Scientist: The target is a SiaC family regulatory phosphoprotein domain-containing protein from Bacteroidota: MEKLIIQPTHLTPEIKFSPDENIFTISGMSAPEDVRALYYPVIEWMNKFHEEALNGNFKVFNENNPLIFKIDLNYFNSASAKFLFDILLGLKKVADTGIPSIIEWYYEEDDIDMKEAGEDIAELVEMELKYIIKPSQT

The starting binder is a nanobody: DVQLQASGGGSVQAGGSLRLSCVASQNLSNFFIFGWYRQVPGSQRERVALIFGERTVYAGSVEGRFTISRDNAKNSIYLQMNNLKPEDSAVYYCRARSDSRYWGQGTQVTVSS

Predicted structure:
Amino acid sequence: MEKLIIQPTHLTPEIKFSPDENIFTISGMSAPEDVRALYYPVIEWMNKFHEEALNGNFKVFNENNPLIFKIDLNYFNSASAKFLFDILLGLKKVADTGIPSIIEWYYEEDDIDMKEAGEDIAELVEMELKYIIKPSQT
Amino acid sequence: DVQLQASGGGSVQAGGSLRLSCVASQNLSNFFIFGWYRQVPGSQRERVALIFGERTVYAGSVEGRFTISRDNAKNSIYLQMNNLKPEDSAVYYCRARSDSRYWGQGTQVTVSS
Repeated sequence: MEKLIIQPTHLTPEIKFSPDENIFTISGMSAPEDVRALYYPVIEWMNKFHEEALNGNFKVFNENNPLIFKIDLNYFNSASAKFLFDILLGLKKVADTGIPSIIEWYYEEDDIDMKEAGEDIAELVEMELKYIIKPSQT
Repeated sequence: DVQLQASGGGSVQAGGSLRLSCVASQNLSNFFIFGWYRQVPGSQRERVALIFGERTVYAGSVEGRFTISRDNAKNSIYLQMNNLKPEDSAVYYCRARSDSRYWGQGTQVTVSS
């Protein structure tokens, strides 16, 4: 399956999905002017990834080598949140095919809002997240 | 500034019903997650219900008895509470999330046996 690589801008995140390398990251800032132009390719990629998982692909992922999905955003707006939710729903569908998955939600130690946003989204998708504290930037 | 005004609390006997309302000072489209929380004195606030678009989630202790809903035209979020139990007695708070979170003032619910 081809990689998905989206380069960051000052208003949009870096997105790198590479199953062969077990790299699944969304990082930086998400305040796109055109949220659909950014995230529709990501949703399409996730749909294809789910189809490949249903076909029995990605057996490399197991309990000793789980799929690790990292969400490392310092900010996201409400429009982005709707797509992050859909991305996580897509990942839940992949996990439901039997692929062990860990979703890491990064937040700065003093950013209680970011941690609670992760907790809210996790409840809504019915998934457990692993919350990772990162150093606050100065 | 965002203001959330919660109302509809009161006293009711066990098995009764109450409907809580939360009116936002802005269009609900400015937010993506709404919720109801409750707090008993001396305890942390606990999540009761969340709504995001058409999706809802409930605490296990209230599932099947409580329903969260929204009315965009009235800038309002509701919590319909049925078959109330003494354990449901608490101060109830509404919350809205955009890029930040916003809390309403509490409304007291008291359920007598």

Where do they meet?

Colleague: On a mostly helical target surface, where a hydrophobic patch including F76, A81, F85 and L124 adjoins the acidic D113, E116, D120 and E123. The binder's CDR1 and CDR2 cover the patch, while arginines from CDR3 and the framework meet the acids. Numbering is sequential along each chain, with no antibody scheme. All structures and effects on binding here are computed predictions, not measurements.

Scientist: The starting design is our first reference. If T56S in CDR2 is the only difference, does binding stay the same?

Colleague: No, it is predicted to increase, making this candidate the reference. Neither side chain holds a target contact, so the effect may be indirect. Binder R55 gains a salt bridge with target E126, though it also nears the target's positive K92.

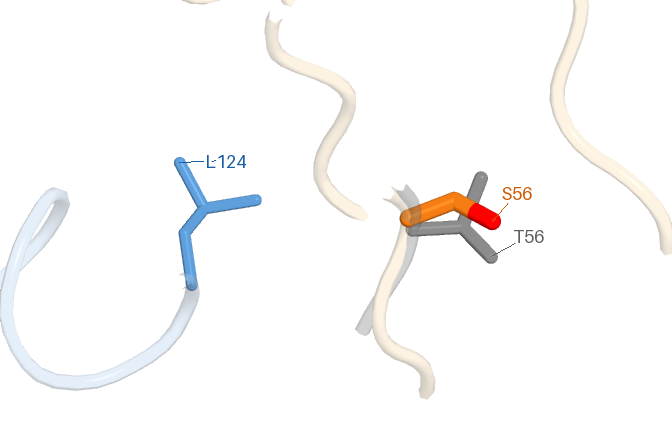
T56S near target L124, with the old side chain gray, the new one orange and the target blue. Each close-up shows one of several predicted models, with close polar atoms joined by dashes; a bond that most other predictions lack is treated as absent in the text.

Scientist: I need something at least as good as the reference. Does S56G clear that bar?

Colleague: Yes, it matches it in the prediction, so serine stays. Glycine also lacks a lasting target contact, and binder R55's separation from target K92 brings no evident benefit.

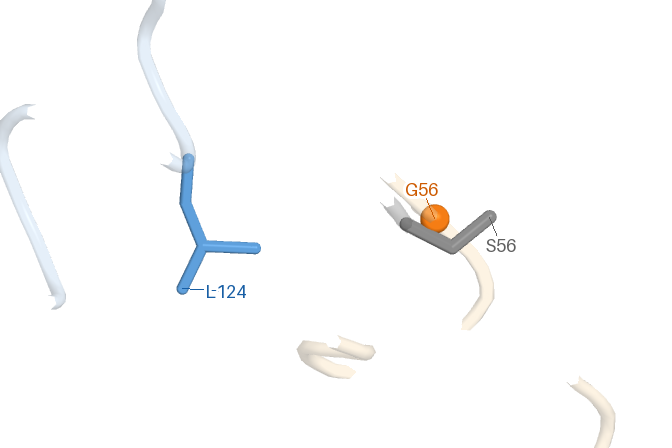
S56G near target L124.

Scientist: Is R95Y in CDR3 bad news for binding?

Colleague: No, the predicted effect is neutral, and arginine stays. Its salt bridge with target D120 becomes a hydrogen bond and packing against the same residue, which may compensate.

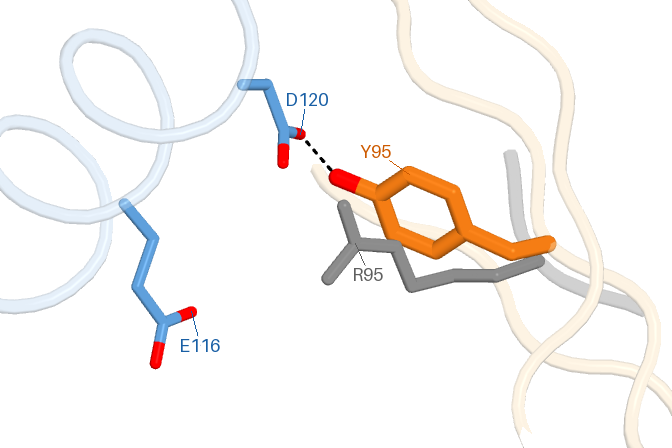
R95Y with target E116 and D120.

Scientist: Up, down or flat for R95H?

Colleague: Down, as modelled. Histidine only grazes target D120. It is shorter than arginine or tyrosine, so reaching that acid seems to matter more than carrying a charge.

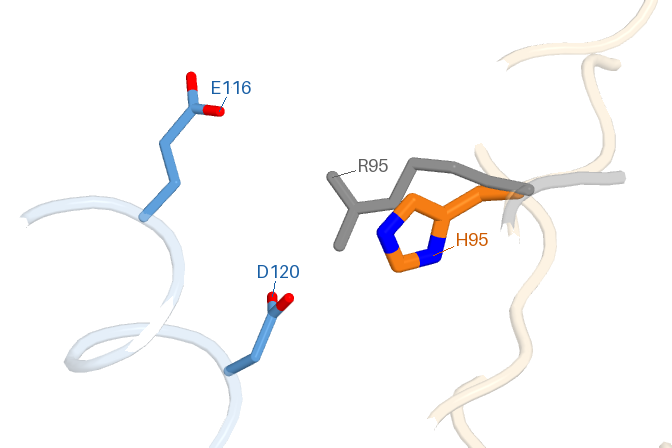
R95H with target E116 and D120.

Scientist: Is a candidate with R55V in CDR2 and R97Y in CDR3 stronger than the reference?

Colleague: No, it is predicted to be far weaker. In the reference, binder R55 touches target F85, hydrogen-bonds to the L124 backbone and pairs with E126. Binder R97 bonds to the target's D113 backbone and forms salt bridges with E116 and D120. The candidate cannot be placed reliably, so its contacts are unknown, and neither edit can be blamed alone.

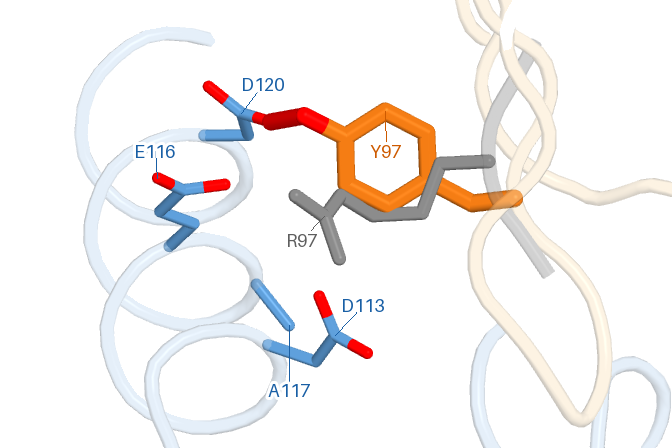
R97Y with target D113, E116, A117 and D120.

Scientist: Would you call R55A a gain or a loss?

Colleague: Seemingly a wash in the prediction, so arginine stays. Alanine gives up the salt bridge and hydrogen bond, merely brushing target F85 and L124, while binder N30 gains a backbone hydrogen bond to target S78. This arginine looks dispensable despite its contacts.

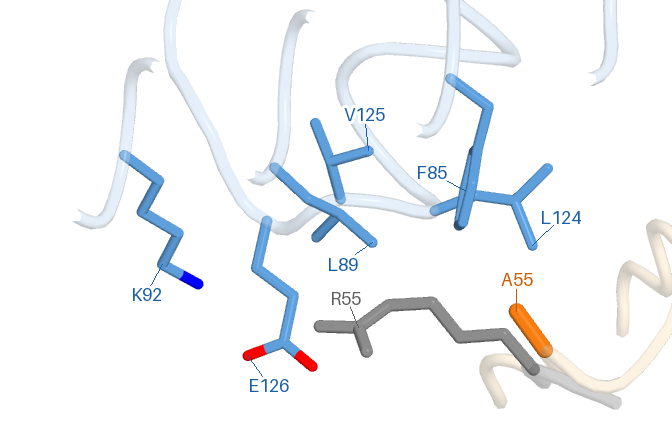
R55A with target F85, K92, L124 and E126.

Scientist: With only S100I changed, in CDR3, does binding remain the same?

Colleague: Yes, it is expected to, and serine stays. Isoleucine rests against target D113, which serine hardly reaches, but a hydrophobic group probably offers an acid little.

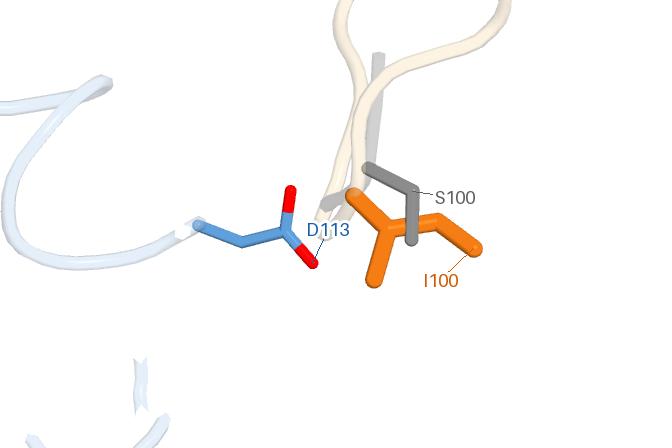
S100I with target D113.

Scientist: Does R55Y together with R101E in CDR3 at least match the reference?

Colleague: No, its predicted binding falls short. Tyrosine lies against target F85 and L89 but loses arginine's polar contacts. Glutamate replaces a salt bridge to target E116 with a negative charge near both D113 and E116. Repulsion is plausible, though the pair leaves the cause unresolved.

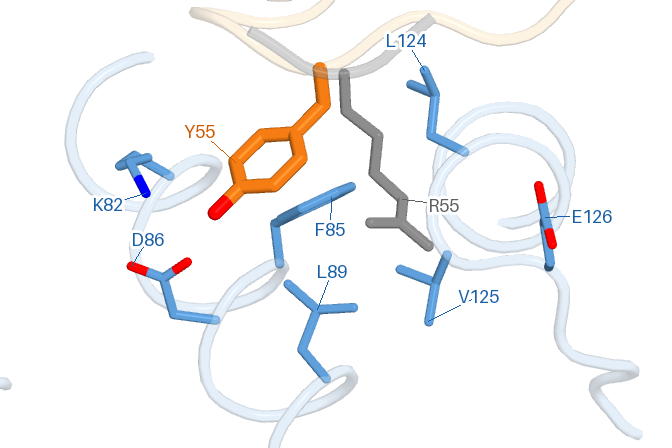
R55Y with target F85, L89, L124 and E126.

Scientist: Frankly, does L50R in CDR2 hurt?

Colleague: Yes, modelled binding suffers badly. Leucine sits against target D120, E123 and L124, whereas arginine yields no trustworthy arrangement of the complex. Despite the nearby acids, a long, charged side chain may not fit here.

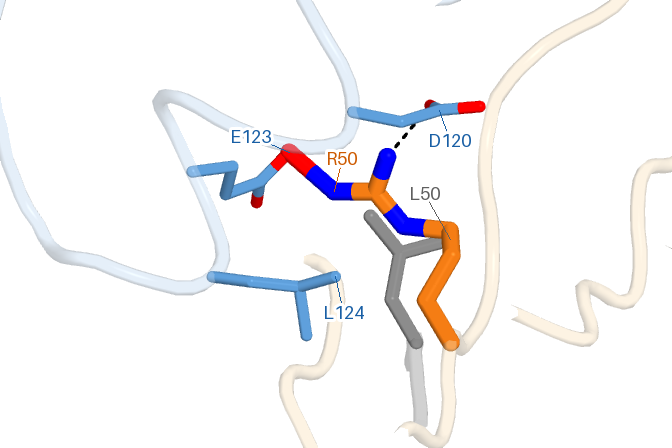
L50R with target D120, E123 and L124.

Scientist: Which way does S56E move binding, if at all?

Colleague: Down, by prediction. Neither residue keeps a target contact, so contacts don't explain it. With serine and glycine ahead of threonine and glutamate, this position may prefer small residues.

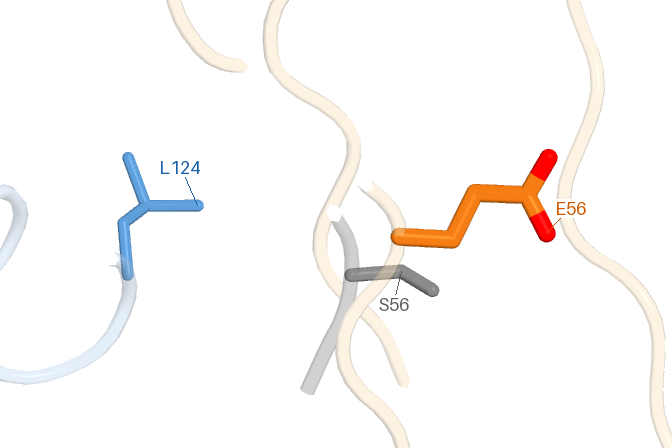
S56E near target L124.

Scientist: Does F32Q in CDR1 make a stronger binder?

Colleague: No, a weaker one is predicted. Phenylalanine covers target F76, S78 and A81, and glutamine loses the F76 contact. An aromatic ring probably suits this largely nonpolar spot better than an amide.

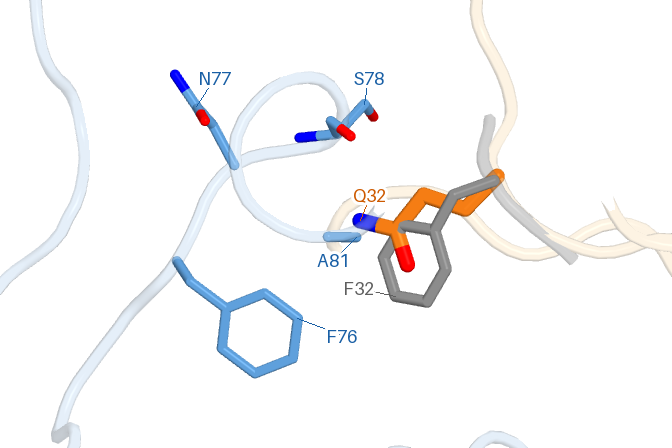
F32Q with target F76, S78 and A81.

Scientist: In your view, is F32Y with neighboring I33V a gain or a loss?

Colleague: A predicted gain, and both edits enter the reference. Tyrosine keeps the ring against target S78 and A81 while trading F76 for I121. Valine touches target D120 and L124, as isoleucine does. Their separate contributions are unknown.

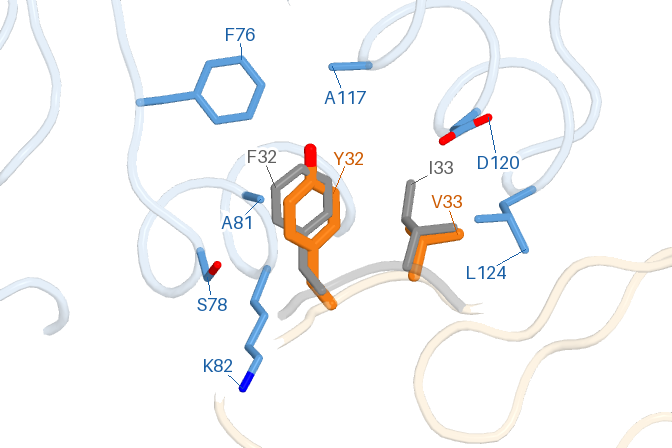
F32Y and I33V with target F76, S78, A81, D120 and L124.

Scientist: If Y32K is the only further edit, is binding unchanged?

Colleague: No, computed binding drops sharply. Lysine retains target S78 and A81, loses I121, and adds F76 and N77, even hydrogen-bonding to the F76 backbone. Binder V57 also loses target E123. The added contacts apparently cannot make up for replacing a ring with a charge.

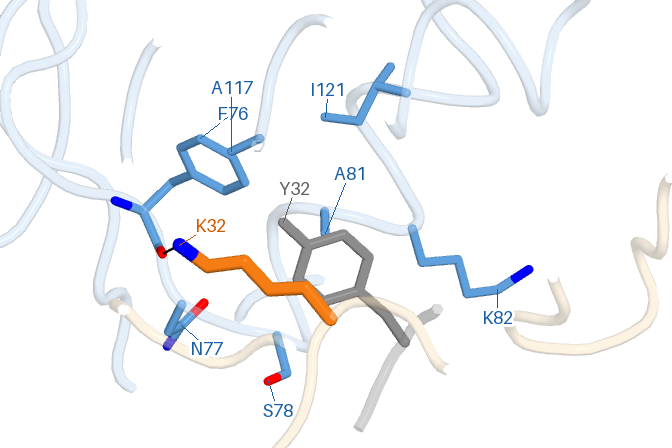
Y32K with target F76, N77, S78, A81 and I121.

Scientist: Does R101A meet the standard of the reference?

Colleague: Yes, it surpasses it in the prediction and becomes the reference. Arginine's salt bridges with target D113 and E116 give way to glancing contact, so the contacts don't explain the gain. Perhaps those bridges fail to repay the cost of immobilizing arginine and stripping away its water.

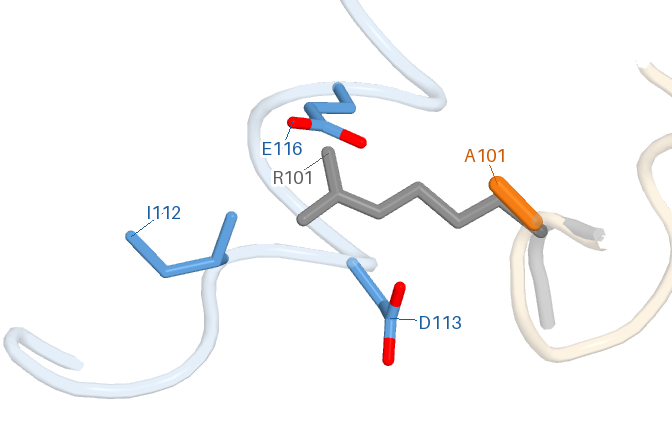
R101A with target I112, D113 and E116.

Scientist: Is S100R bad news?

Colleague: No, it is modelled as neutral, so serine stays. In this reference serine hydrogen-bonds to target D113. Arginine simply leans against that acid without forming a salt bridge.

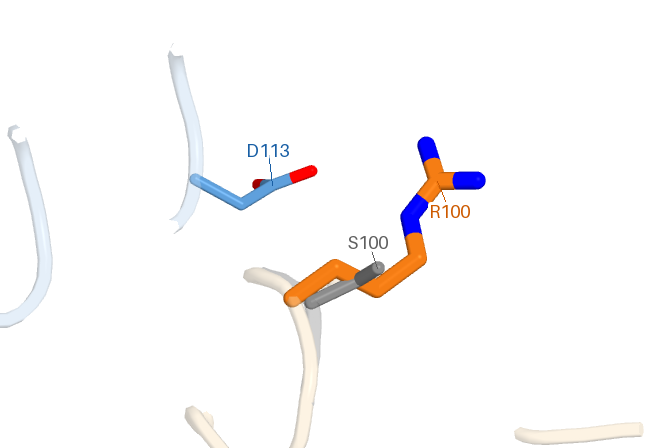
S100R with target D113.

Scientist: F52L in CDR2: up, down or flat?

Colleague: Up, as predicted, and it joins the reference. Leucine keeps target F85 and L124 but releases A81 and K82. Binder Y32 picks up target K82, binder L50 target E123, and binder R55 target L89, while binder R97 loses a salt bridge with target D113. The smaller side chain may let its neighbors settle closer.

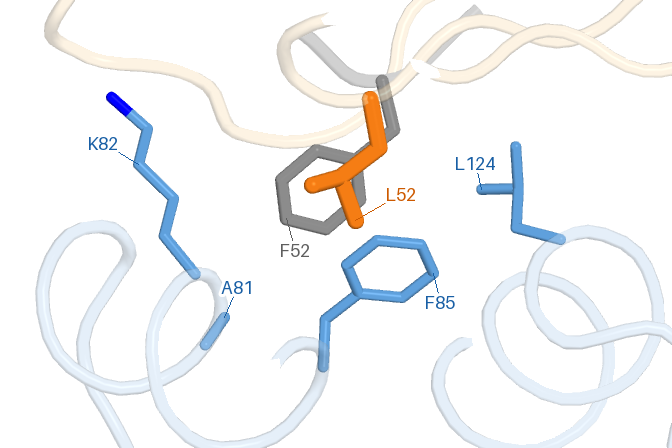
F52L with target A81, K82, F85 and L124.

Scientist: Is the R97K candidate stronger than the reference?

Colleague: No, it is expected to be weaker. Lysine keeps the backbone hydrogen bond to target D113 and adds a salt bridge there, but loses those with E116 and D120. Binder V33 also loses target D120 and L124. Charge alone seems insufficient, perhaps because arginine's broad tip spans the acids better.

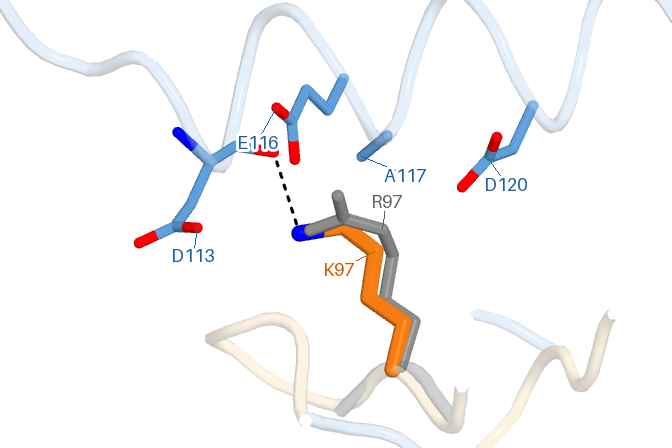
R97K with target D113, E116, A117 and D120.

Scientist: Which design comes out best overall?

Colleague: The one carrying F32Y, I33V, F52L, T56S and R101A. It is predicted to bind far better than the start, with a confidently modelled interface: DVQLQASGGGSVQAGGSLRLSCVASQNLSNFYVFGWYRQVPGSQRERVALILGERSVYAGSVEGRFTISRDNAKNSIYLQMNNLKPEDSAVYYCRARSDSAYWGQGTQVTVSS

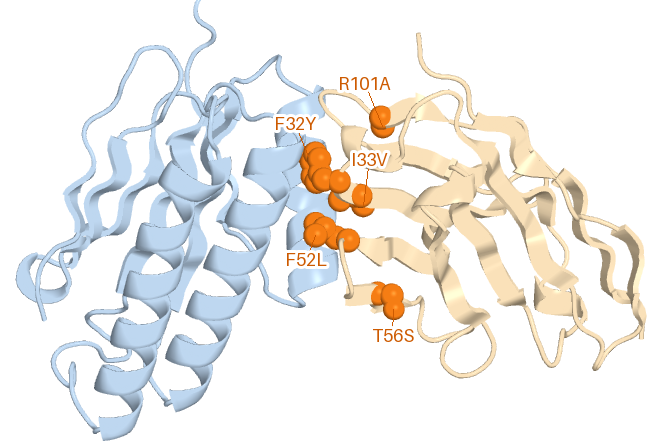
The final complex, with the target pale blue, the binder pale orange and side chains that differ from the start as orange spheres.

Scientist: So what does this target want from a binder?

Colleague: Over the hydrophobic patch, the predictions favor an aromatic ring at binder position 32, against target S78 and A81, and medium-sized aliphatic residues at binder 33, 50 and 52, around target L124 and F85. Along the acidic stretch, they favor arginine at binder 97, spanning target E116 and D120, and arginine or tyrosine at binder 95, reaching target D120. Binder R47 pairs with target E123, though no edit tests it.

They also favor serine or glycine at binder 56 and alanine over arginine at 101, while 55 and 100 tolerate some change. On the binder, they argue against glutamine or lysine at 32, arginine at 50, glutamate at 56, histidine at 95 and lysine at 97. Acidic as this site is, positive charge seems useful only where the side chain's shape and reach also fit.